A tryptophan on a short stretch of helix was the most distinctive residue of this site on the target, a bacterial sulfurtransferase of the TusA family. The binder was a helical miniprotein of 83 residues. Every structure and outcome here reflects a computer prediction of the interface, and none was measured in a laboratory.

Target sequence: MFTQIGSRLEHFVEEKTKADKILDARGWSCPWCILKAESLLRLMEPGKVLEVLVTDPQIIRDLPSVLRQSNDQLIKVDQQRELYRLYVRRGEQKLSGA

Starting binder: PSEELREILRLYREFMRRRASREELRRILREMRRIVRGHPELRREVERNERTLREYGSRFSDEILNAGMEYLFRKILRRLAAQ

This is the structural model for those sequences.
Amino acid sequence: MFTQIGSRLEHFVEEKTKADKILDARGWSCPWCILKAESLLRLMEPGKVLEVLVTDPQIIRDLPSVLRQSNDQLIKVDQQRELYRLYVRRGEQKLSGA
Amino acid sequence: PSEELREILRLYREFMRRRASREELRRILREMRRIVRGHPELRREVERNERTLREYGSRFSDEILNAGMEYLFRKILRRLAAQ
Repeated sequence: MFTQIGSRLEHFVEEKTKADKILDARGWSCPWCILKAESLLRLMEPGKVLEVLVTDPQIIRDLPSVLRQSNDQLIKVDQQRELYRLYVRRGEQKLSGA
Repeated sequence: PSEELREILRLYREFMRRRASREELRRILREMRRIVRGHPELRREVERNERTLREYGSRFSDEILNAGMEYLFRKILRRLAAQ
């Protein structure tokens, strides 16, 4: 009967944000995962979403400061045990540096 | 200031003097690991970075490699200074 509560949780997780590109950086240390994610984001059109899979919890501390330097937006963070699943939307970028 | 902090600072100054080649970055990482071997959490972190660069380093431009080394140095220095 109350397996529906578990099913509702599973459906909520399954209806997660859709991604246009995935970076699997599980096992990477965080300076590299963040820098590679930034590199991939630079190649993406505004509005597209990058899903990043990491296992280093330092990404939670470091990613926000990196995104402040760009117009990219961390729109969702999921954690299952040691896996962090992050969704970053490519924002409008000031290509002229302004 | 700990002996490890002084040794990492010396290594950081060496890194900052010139843009390191990939071979030099691998040597620097090995030296980092040796310096912090008495700090298991830091040693494991350097080992993870060594593994990442060994397995995935060809995916990174020289700019990314040097920026990543800068991040790693700052992280280790902060943790050693906080002890």

That tryptophan, target W32, was surrounded by binder N49, T52 and L53 from helix 3, F60 from the following loop, and L65 and M69 from helix 4. Target W28, on a neighbouring loop, lay against binder T52, Y56 and F60. Binder A67 met target L35, and Y71 met target P31. Target K36, S39 and R42 formed a polar edge.

Each mutant was built on the baseline, the best design up to that point, and compared with it. All substitutions were in the binder.

## Mutant 1: R59F+I64Y+K75Q

R59F+I64Y+K75Q, compared with the starting baseline, was predicted to reduce affinity. Binder R59 had made a backbone hydrogen bond with target K36, while I64 had grazed target W32, L35 and S39, and K75 had grazed target Q58. The mutant could not be placed reliably on the target, so no new contacts were available to explain the loss.

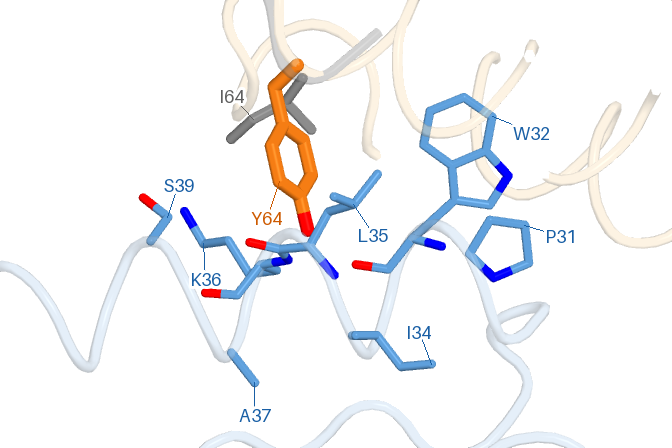
I64Y overlaid on the earlier design's pose near target W32, L35, K36 and S39, with the old side chain gray, the new one orange and target residues blue. In every panel, a dashed line is a polar contact in that particular model; some don't hold up in repeat predictions, and the text doesn't count them.

## Mutant 2: T52I+M69E

For T52I+M69E, the computed verdict was a loss. Binder T52 had rested against both target tryptophans and hydrogen-bonded to the backbone of target S29, and M69 had leaned on target W32. Isoleucine lacks threonine's hydroxyl, and glutamate would put a charge beside an aromatic ring. Either might explain why no dependable binding arrangement emerged.

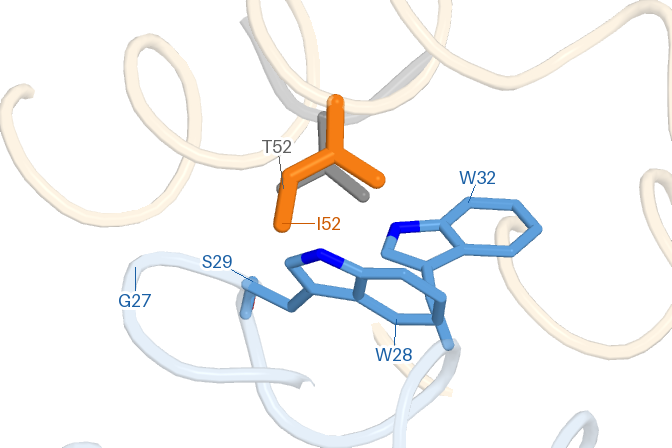
T52I laid onto the earlier pose, beside target W28, S29 and W32.

## Mutant 3: E45N+I64F+G68I

E45N+I64F+G68I was likely detrimental to binding, according to the prediction, and left the binder's placement uncertain. Binder E45 had made no lasting contact, while I64 and G68 on helix 4 had both brushed target W32 and L35. A glycine that close to the target may leave little room for a side chain, so crowding was a plausible cause.

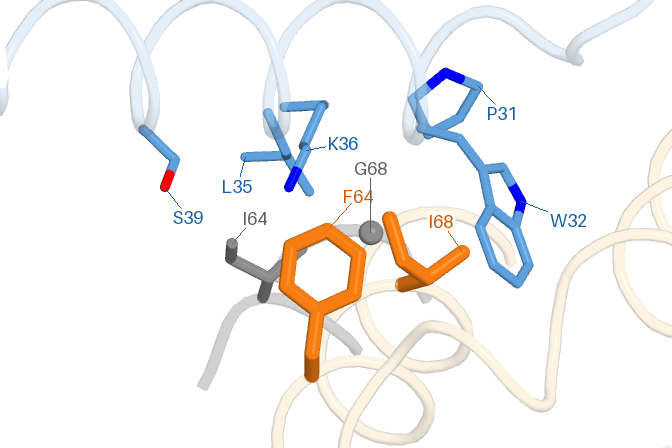
I64F and G68I near target P31, W32, L35, K36 and S39.

## Mutant 4: I64T+G68A+R79M

I64T+G68A+R79M, when placed in the baseline, shifted predicted binding unfavorably. All three original residues sat on helix 4 and had touched the target only lightly, R79 at target Q58. The replacements at 64 and 68 were much smaller than in the previous mutant, yet again no convincing complex formed. Such faint contacts did not explain the result.

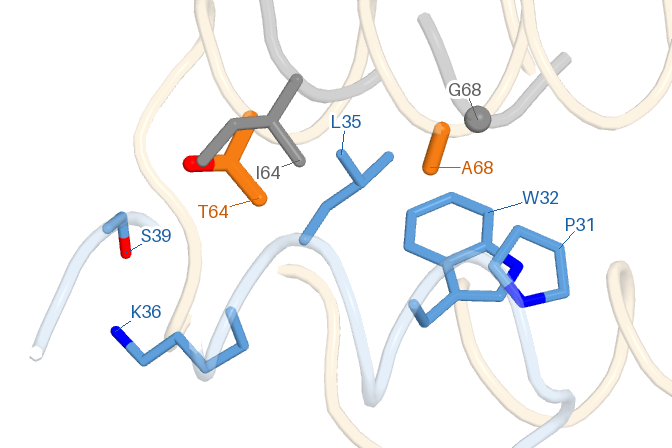
I64T and G68A beside target P31, W32, L35 and S39.

## Mutant 5: T52W+L53I

Relative to the baseline, T52W+L53I was expected to lower affinity. Both helix 3 residues had pressed against target W32, and the mutant had no trustworthy pose. Tryptophan removed the hydroxyl suited to target S29 and added a large ring, while isoleucine moved the branch point at 53 toward the backbone. Either could have spoiled the fit.

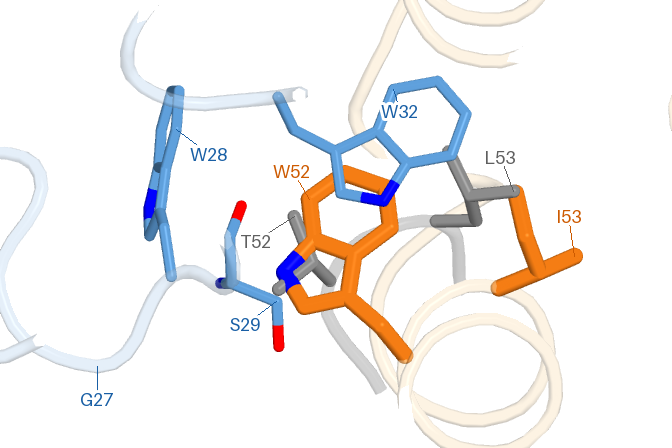
T52W and L53I with target G27, W28, S29 and W32.

## Mutant 6: F60L+A67N+R79A

The predicted verdict on F60L+A67N+R79A was a loss. Binder F60 had spanned target W28 and W32, A67 had sat against target L35, and R79 had been peripheral. A polar asparagine may have been a poor neighbour for that leucine, but without a well-defined complex the blame could not be assigned.

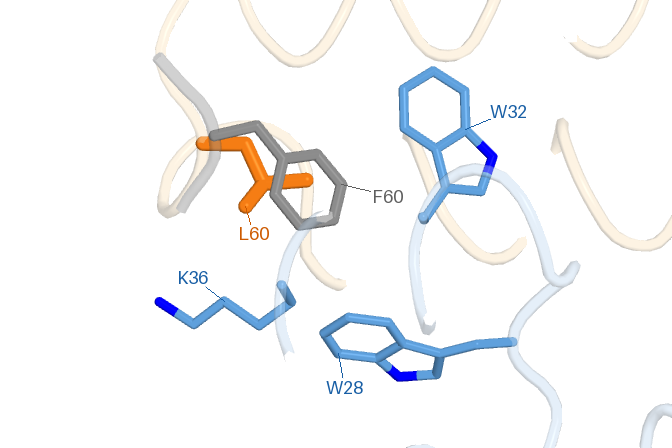
F60L next to target W28, W32 and K36.

## Mutant 7: E45L+Y56F+I64F

E45L+Y56F+I64F was modelled as likely to harm binding, so the starting design remained the baseline. Binder Y56 had lain against target W28, whereas E45 and I64 had made little or no contact. No clear binding mode was found. Every mutant with an aromatic residue at 64 had now lost, hinting that a ring fitted poorly near target L35 and S39, though it was never tested alone.

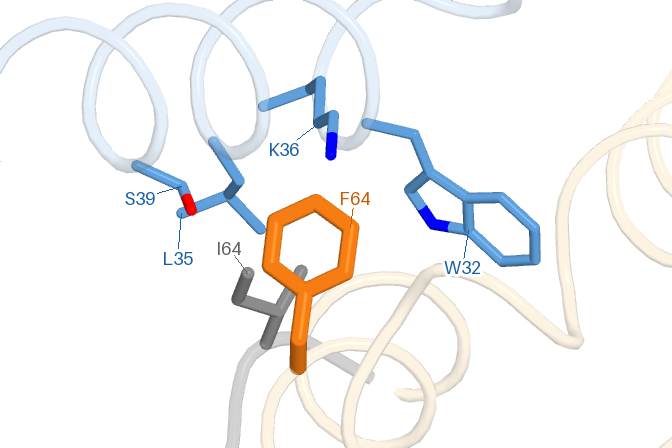
I64F near target W32, L35, K36 and S39.

## Mutant 8: R17A+R59Q+I64E

Introducing R17A+R59Q+I64E shifted predicted binding favorably, and this became the baseline. Where I64 had only skimmed the surface, binder E64 settled against target K36 and S39, forming a salt bridge with the lysine and a hydrogen bond with the serine. Binder Q59 kept the backbone hydrogen bond to target K36 and added contact with target W28. Loop position 17 stayed out of the interface.

A carboxylate complements this polar edge, and removing an arginine near the target lysine may also have helped. The contacts pointed to 64 and 59 without separating their shares.

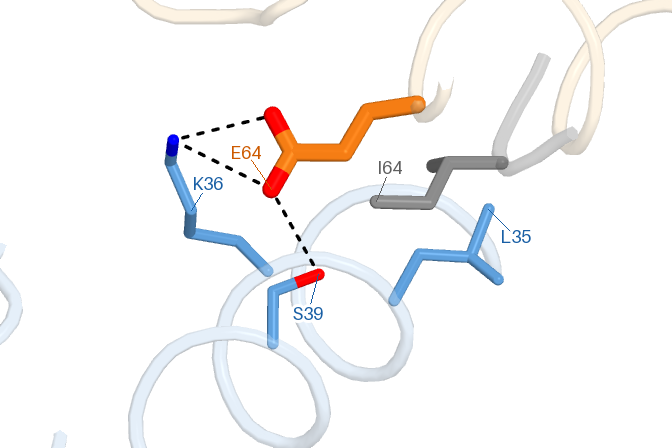
I64E with target L35, K36 and S39.

## Mutant 9: R48L+F60H+M69V

R48L+F60H+M69V, compared with the new baseline, was predicted to reduce affinity sharply. Binder R48 and M69 had been marginal contacts of target S29 and W32, respectively, whereas F60 had engaged both tryptophans. The more polar histidine was therefore the natural suspect, although the mutant gave no reliable structure to check.

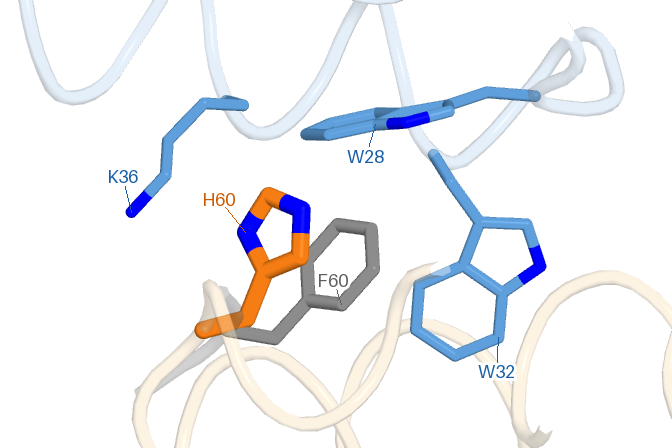
F60H superimposed on the earlier pose, near target W28, W32 and K36.

## Mutant 10: T52R+F60S+Y71F

T52R+F60S+Y71F drew a computed verdict of a large loss, with the binder's position unresolved. Binder T52 and F60 had each touched target W28 and W32, and Y71 had covered target P31. A long, charged arginine and a small, polar serine probably disrupted the surface holding the tryptophans. Phenylalanine at 71 was chemically the mildest change.

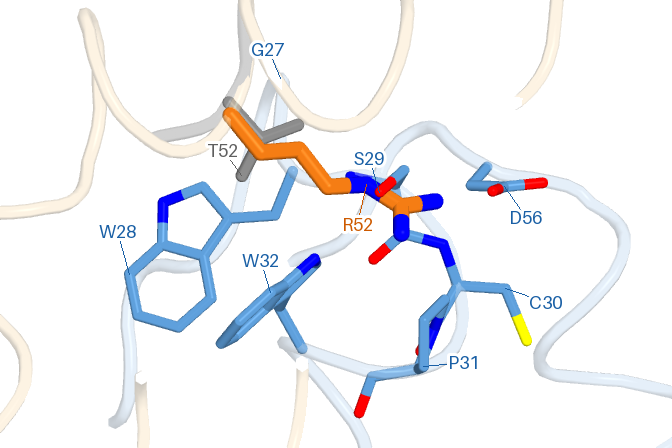
T52R laid onto the earlier pose, with target W28, S29, P31, W32 and D56.

## Mutant 11: Y56F+E64K+M69F

Y56F+E64K+M69F was likely neutral for predicted binding, and was not carried forward. Binder F56 still met target W28 but no longer G27, and F69 lay more fully against target W32 than methionine had. K64 gave up the bonds to target K36 and S39 for a salt bridge with target E38, close to the like charge of target R42. Binder Q59 exchanged its backbone bond to target K36 for another hydrogen bond to that residue, and F60 reached target L35.

The charge reversal was thus tolerated in this company, perhaps because a new partner and extra packing offset what was lost.

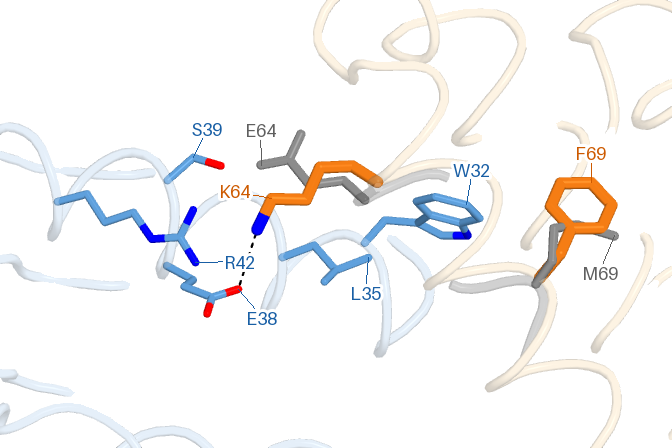
E64K and M69F near target W32, L35, E38, S39 and R42, with the old binder laid onto the new pose.

## Mutant 12: Y56R+A67F

Placed in the baseline, Y56R+A67F weakened modelled binding greatly and yielded no credible complex. Binder Y56 had covered target G27 and W28, and A67 had fitted against target L35. Arginine traded a flat ring for a flexible, charged chain, and phenylalanine may have been too large for the alanine's space.

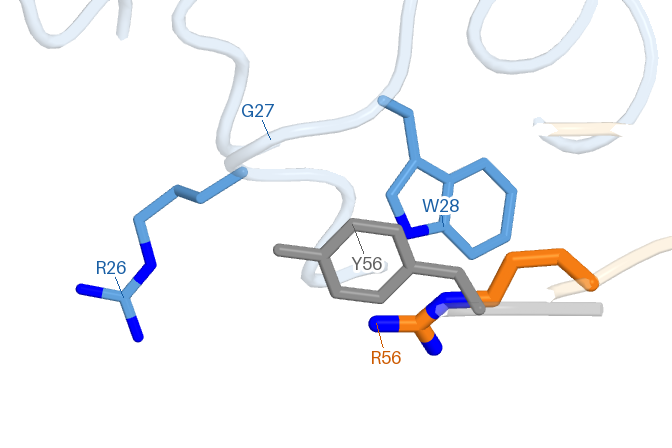
Y56R beside target R26, G27 and W28.

## Mutant 13: Y56H+F60L+Y71I

Y56H+F60L+Y71I was predicted to enhance affinity over the baseline, and replaced it. Binder H56 lost tyrosine's contact with target G27 but stayed against W28 and added a hydrogen bond to it. L60 held both tryptophans and reached target K36, while I71 took over the contact with target P31.

Positions 60 and 71 evidently did not need aromatic rings, and histidine's polar ring may have suited the target loop. F60L had also appeared in mutant 6, suggesting that the loss there came from its companions or the earlier background.

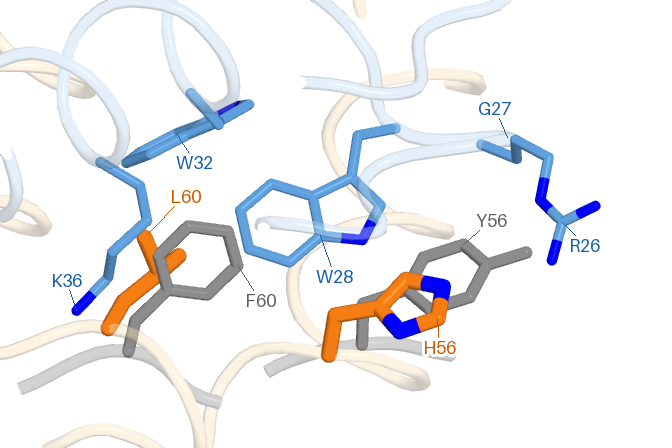
F60L and Y56H with target G27, W28, W32 and K36.

## Mutant 14: L25K+L53V

For L25K+L53V, the predicted verdict was a large gain, and both substitutions joined the baseline. Binder V53 touched target W32 as leucine had, and position 25 on helix 2 had no stable target contact before or after. Binder T52 gained a hydrogen bond to target S29, while L60 drew away from target K36 and M69 from target W32.

The smaller valine may have let helix 3 settle differently, or the lysine may have acted through the binder's fold or charge. The contacts alone did not explain so large a gain.

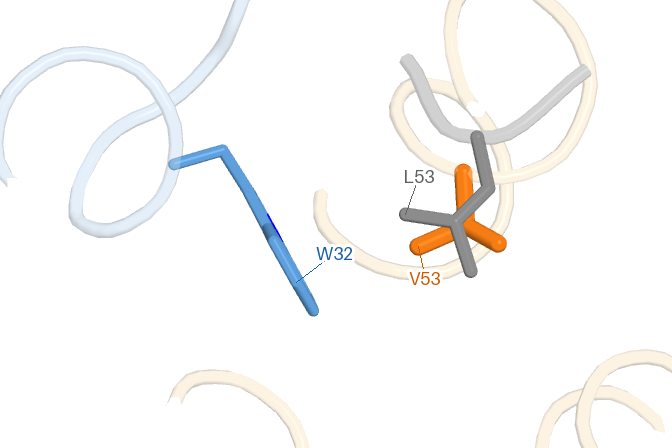
L53V beside target W32.

## Mutant 15: R22L+V53L

R22L+V53L was computed to be roughly neutral for binding, and the baseline stood. The restored binder L53 still met target W32, and position 22 on helix 2 remained outside the interface. Binder L60 regained target K36, while L65 lost target W32. Unless R22L masked a cost, this reversal argued against crediting valine alone for the preceding gain.

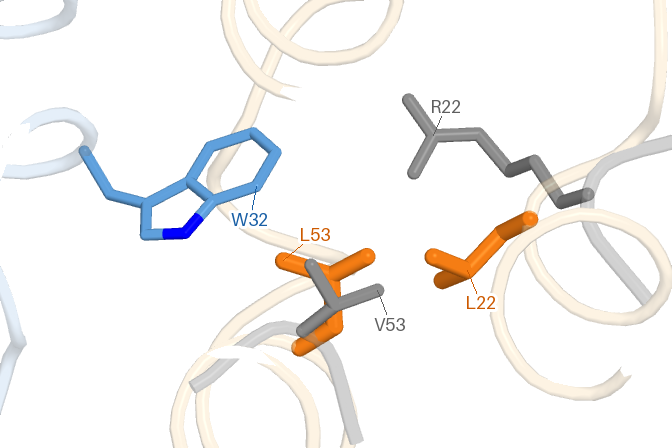
V53L and R22L, shown with target W32.

## Mutant 16: N49H+E63R+E64Q

N49H+E63R+E64Q, added to the baseline, shifted predicted binding strongly for the worse. Binder E63 had formed a salt bridge with target R42, whereas R63 found no steady partner. Q64 kept the hydrogen bond to target S39 and made a backbone hydrogen bond with W32, but lost the salt bridge to K36. Binder H49 hydrogen-bonded to target S29 instead of W32 and lay against S29, P31 and W32. Binder T52 lost its added bond to S29, and M69 returned to W32.

Giving up acidic partners for target K36 and R42 was a plausible cause, though the rearrangement around 49 may have contributed.

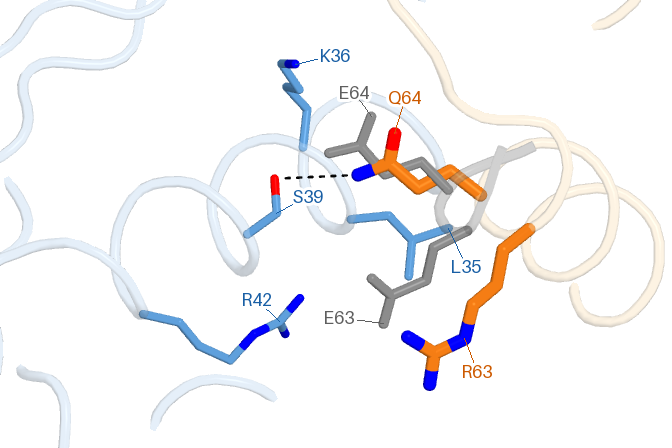
E64Q and E63R near target L35, K36, S39 and R42.

## Mutant 17: V53I+L60Y+E64Q

Against the baseline, V53I+L60Y+E64Q was predicted to cut affinity severely. Binder V53 and L60 had both rested on target W32, with L60 also on W28, and E64 had paired with target K36. The mutant had no settled pose. Extra bulk beside the tryptophans and the missing negative charge were both possible causes.

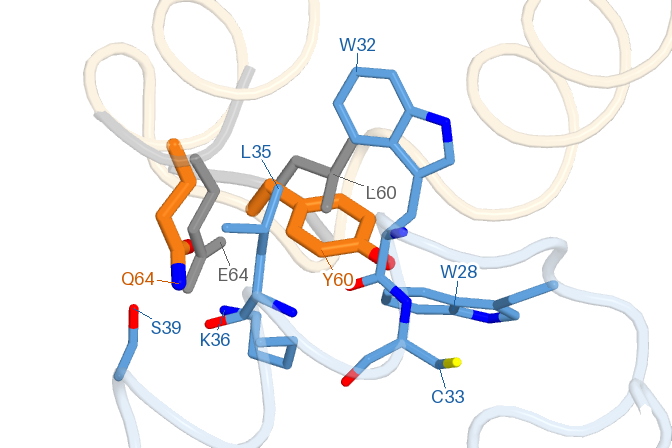
L60Y and E64Q overlaid on the earlier pose, with target W28, W32, L35, K36 and S39.

## The resulting design

The best design was mutant 14, carrying R17A+L25K+L53V+Y56H+R59Q+F60L+I64E+Y71I. Its predicted binding was far better than that of the start, and its interface was modelled with confidence.

Final binder: PSEELREILRLYREFMARRASREEKRRILREMRRIVRGHPELRREVERNERTVREHGSQLSDEELNAGMEILFRKILRRLAAQ

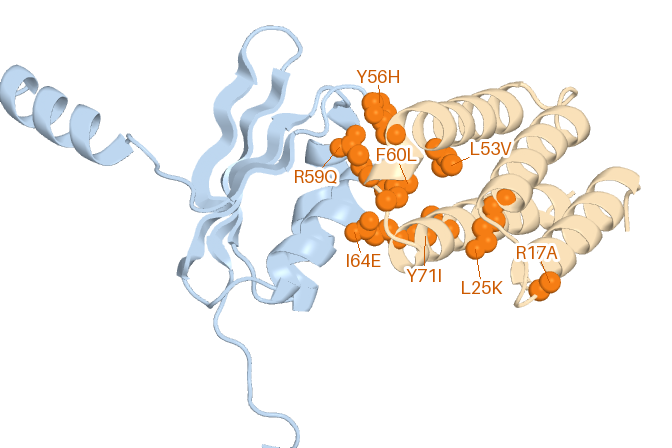
The whole final complex, with the target pale blue, the binder pale orange and side chains that differ from the start as orange spheres.

## What the predictions favored

The predictions favored moderately sized side chains around target W32 and W28. Binder N49 hydrogen-bonded to W32, and T52 touched both rings while bonding to target S29. Valine or leucine at 53, leucine or phenylalanine at 60, and L65 supplied nonpolar packing, with H56 and Q59 against W28. A small A67 met target L35, and a hydrophobic residue at 71 covered target P31.

At the polar edge, they favored binder E63 facing target R42, and E64 facing target K36 and S39. Lysine at 64 was tolerated in one combination, where it reached target E38. Binder K25 was worth retaining, although its role was unexplained.

The changes to avoid were those seen only in losing mutants: replacing T52, putting isoleucine at 53, arginine at 56, or histidine, serine or tyrosine at 60, enlarging A67 or G68, reversing the charge at 63, and using an aromatic residue, threonine or glutamine at 64. Each came with other substitutions, so these cautions were inferences from combinations.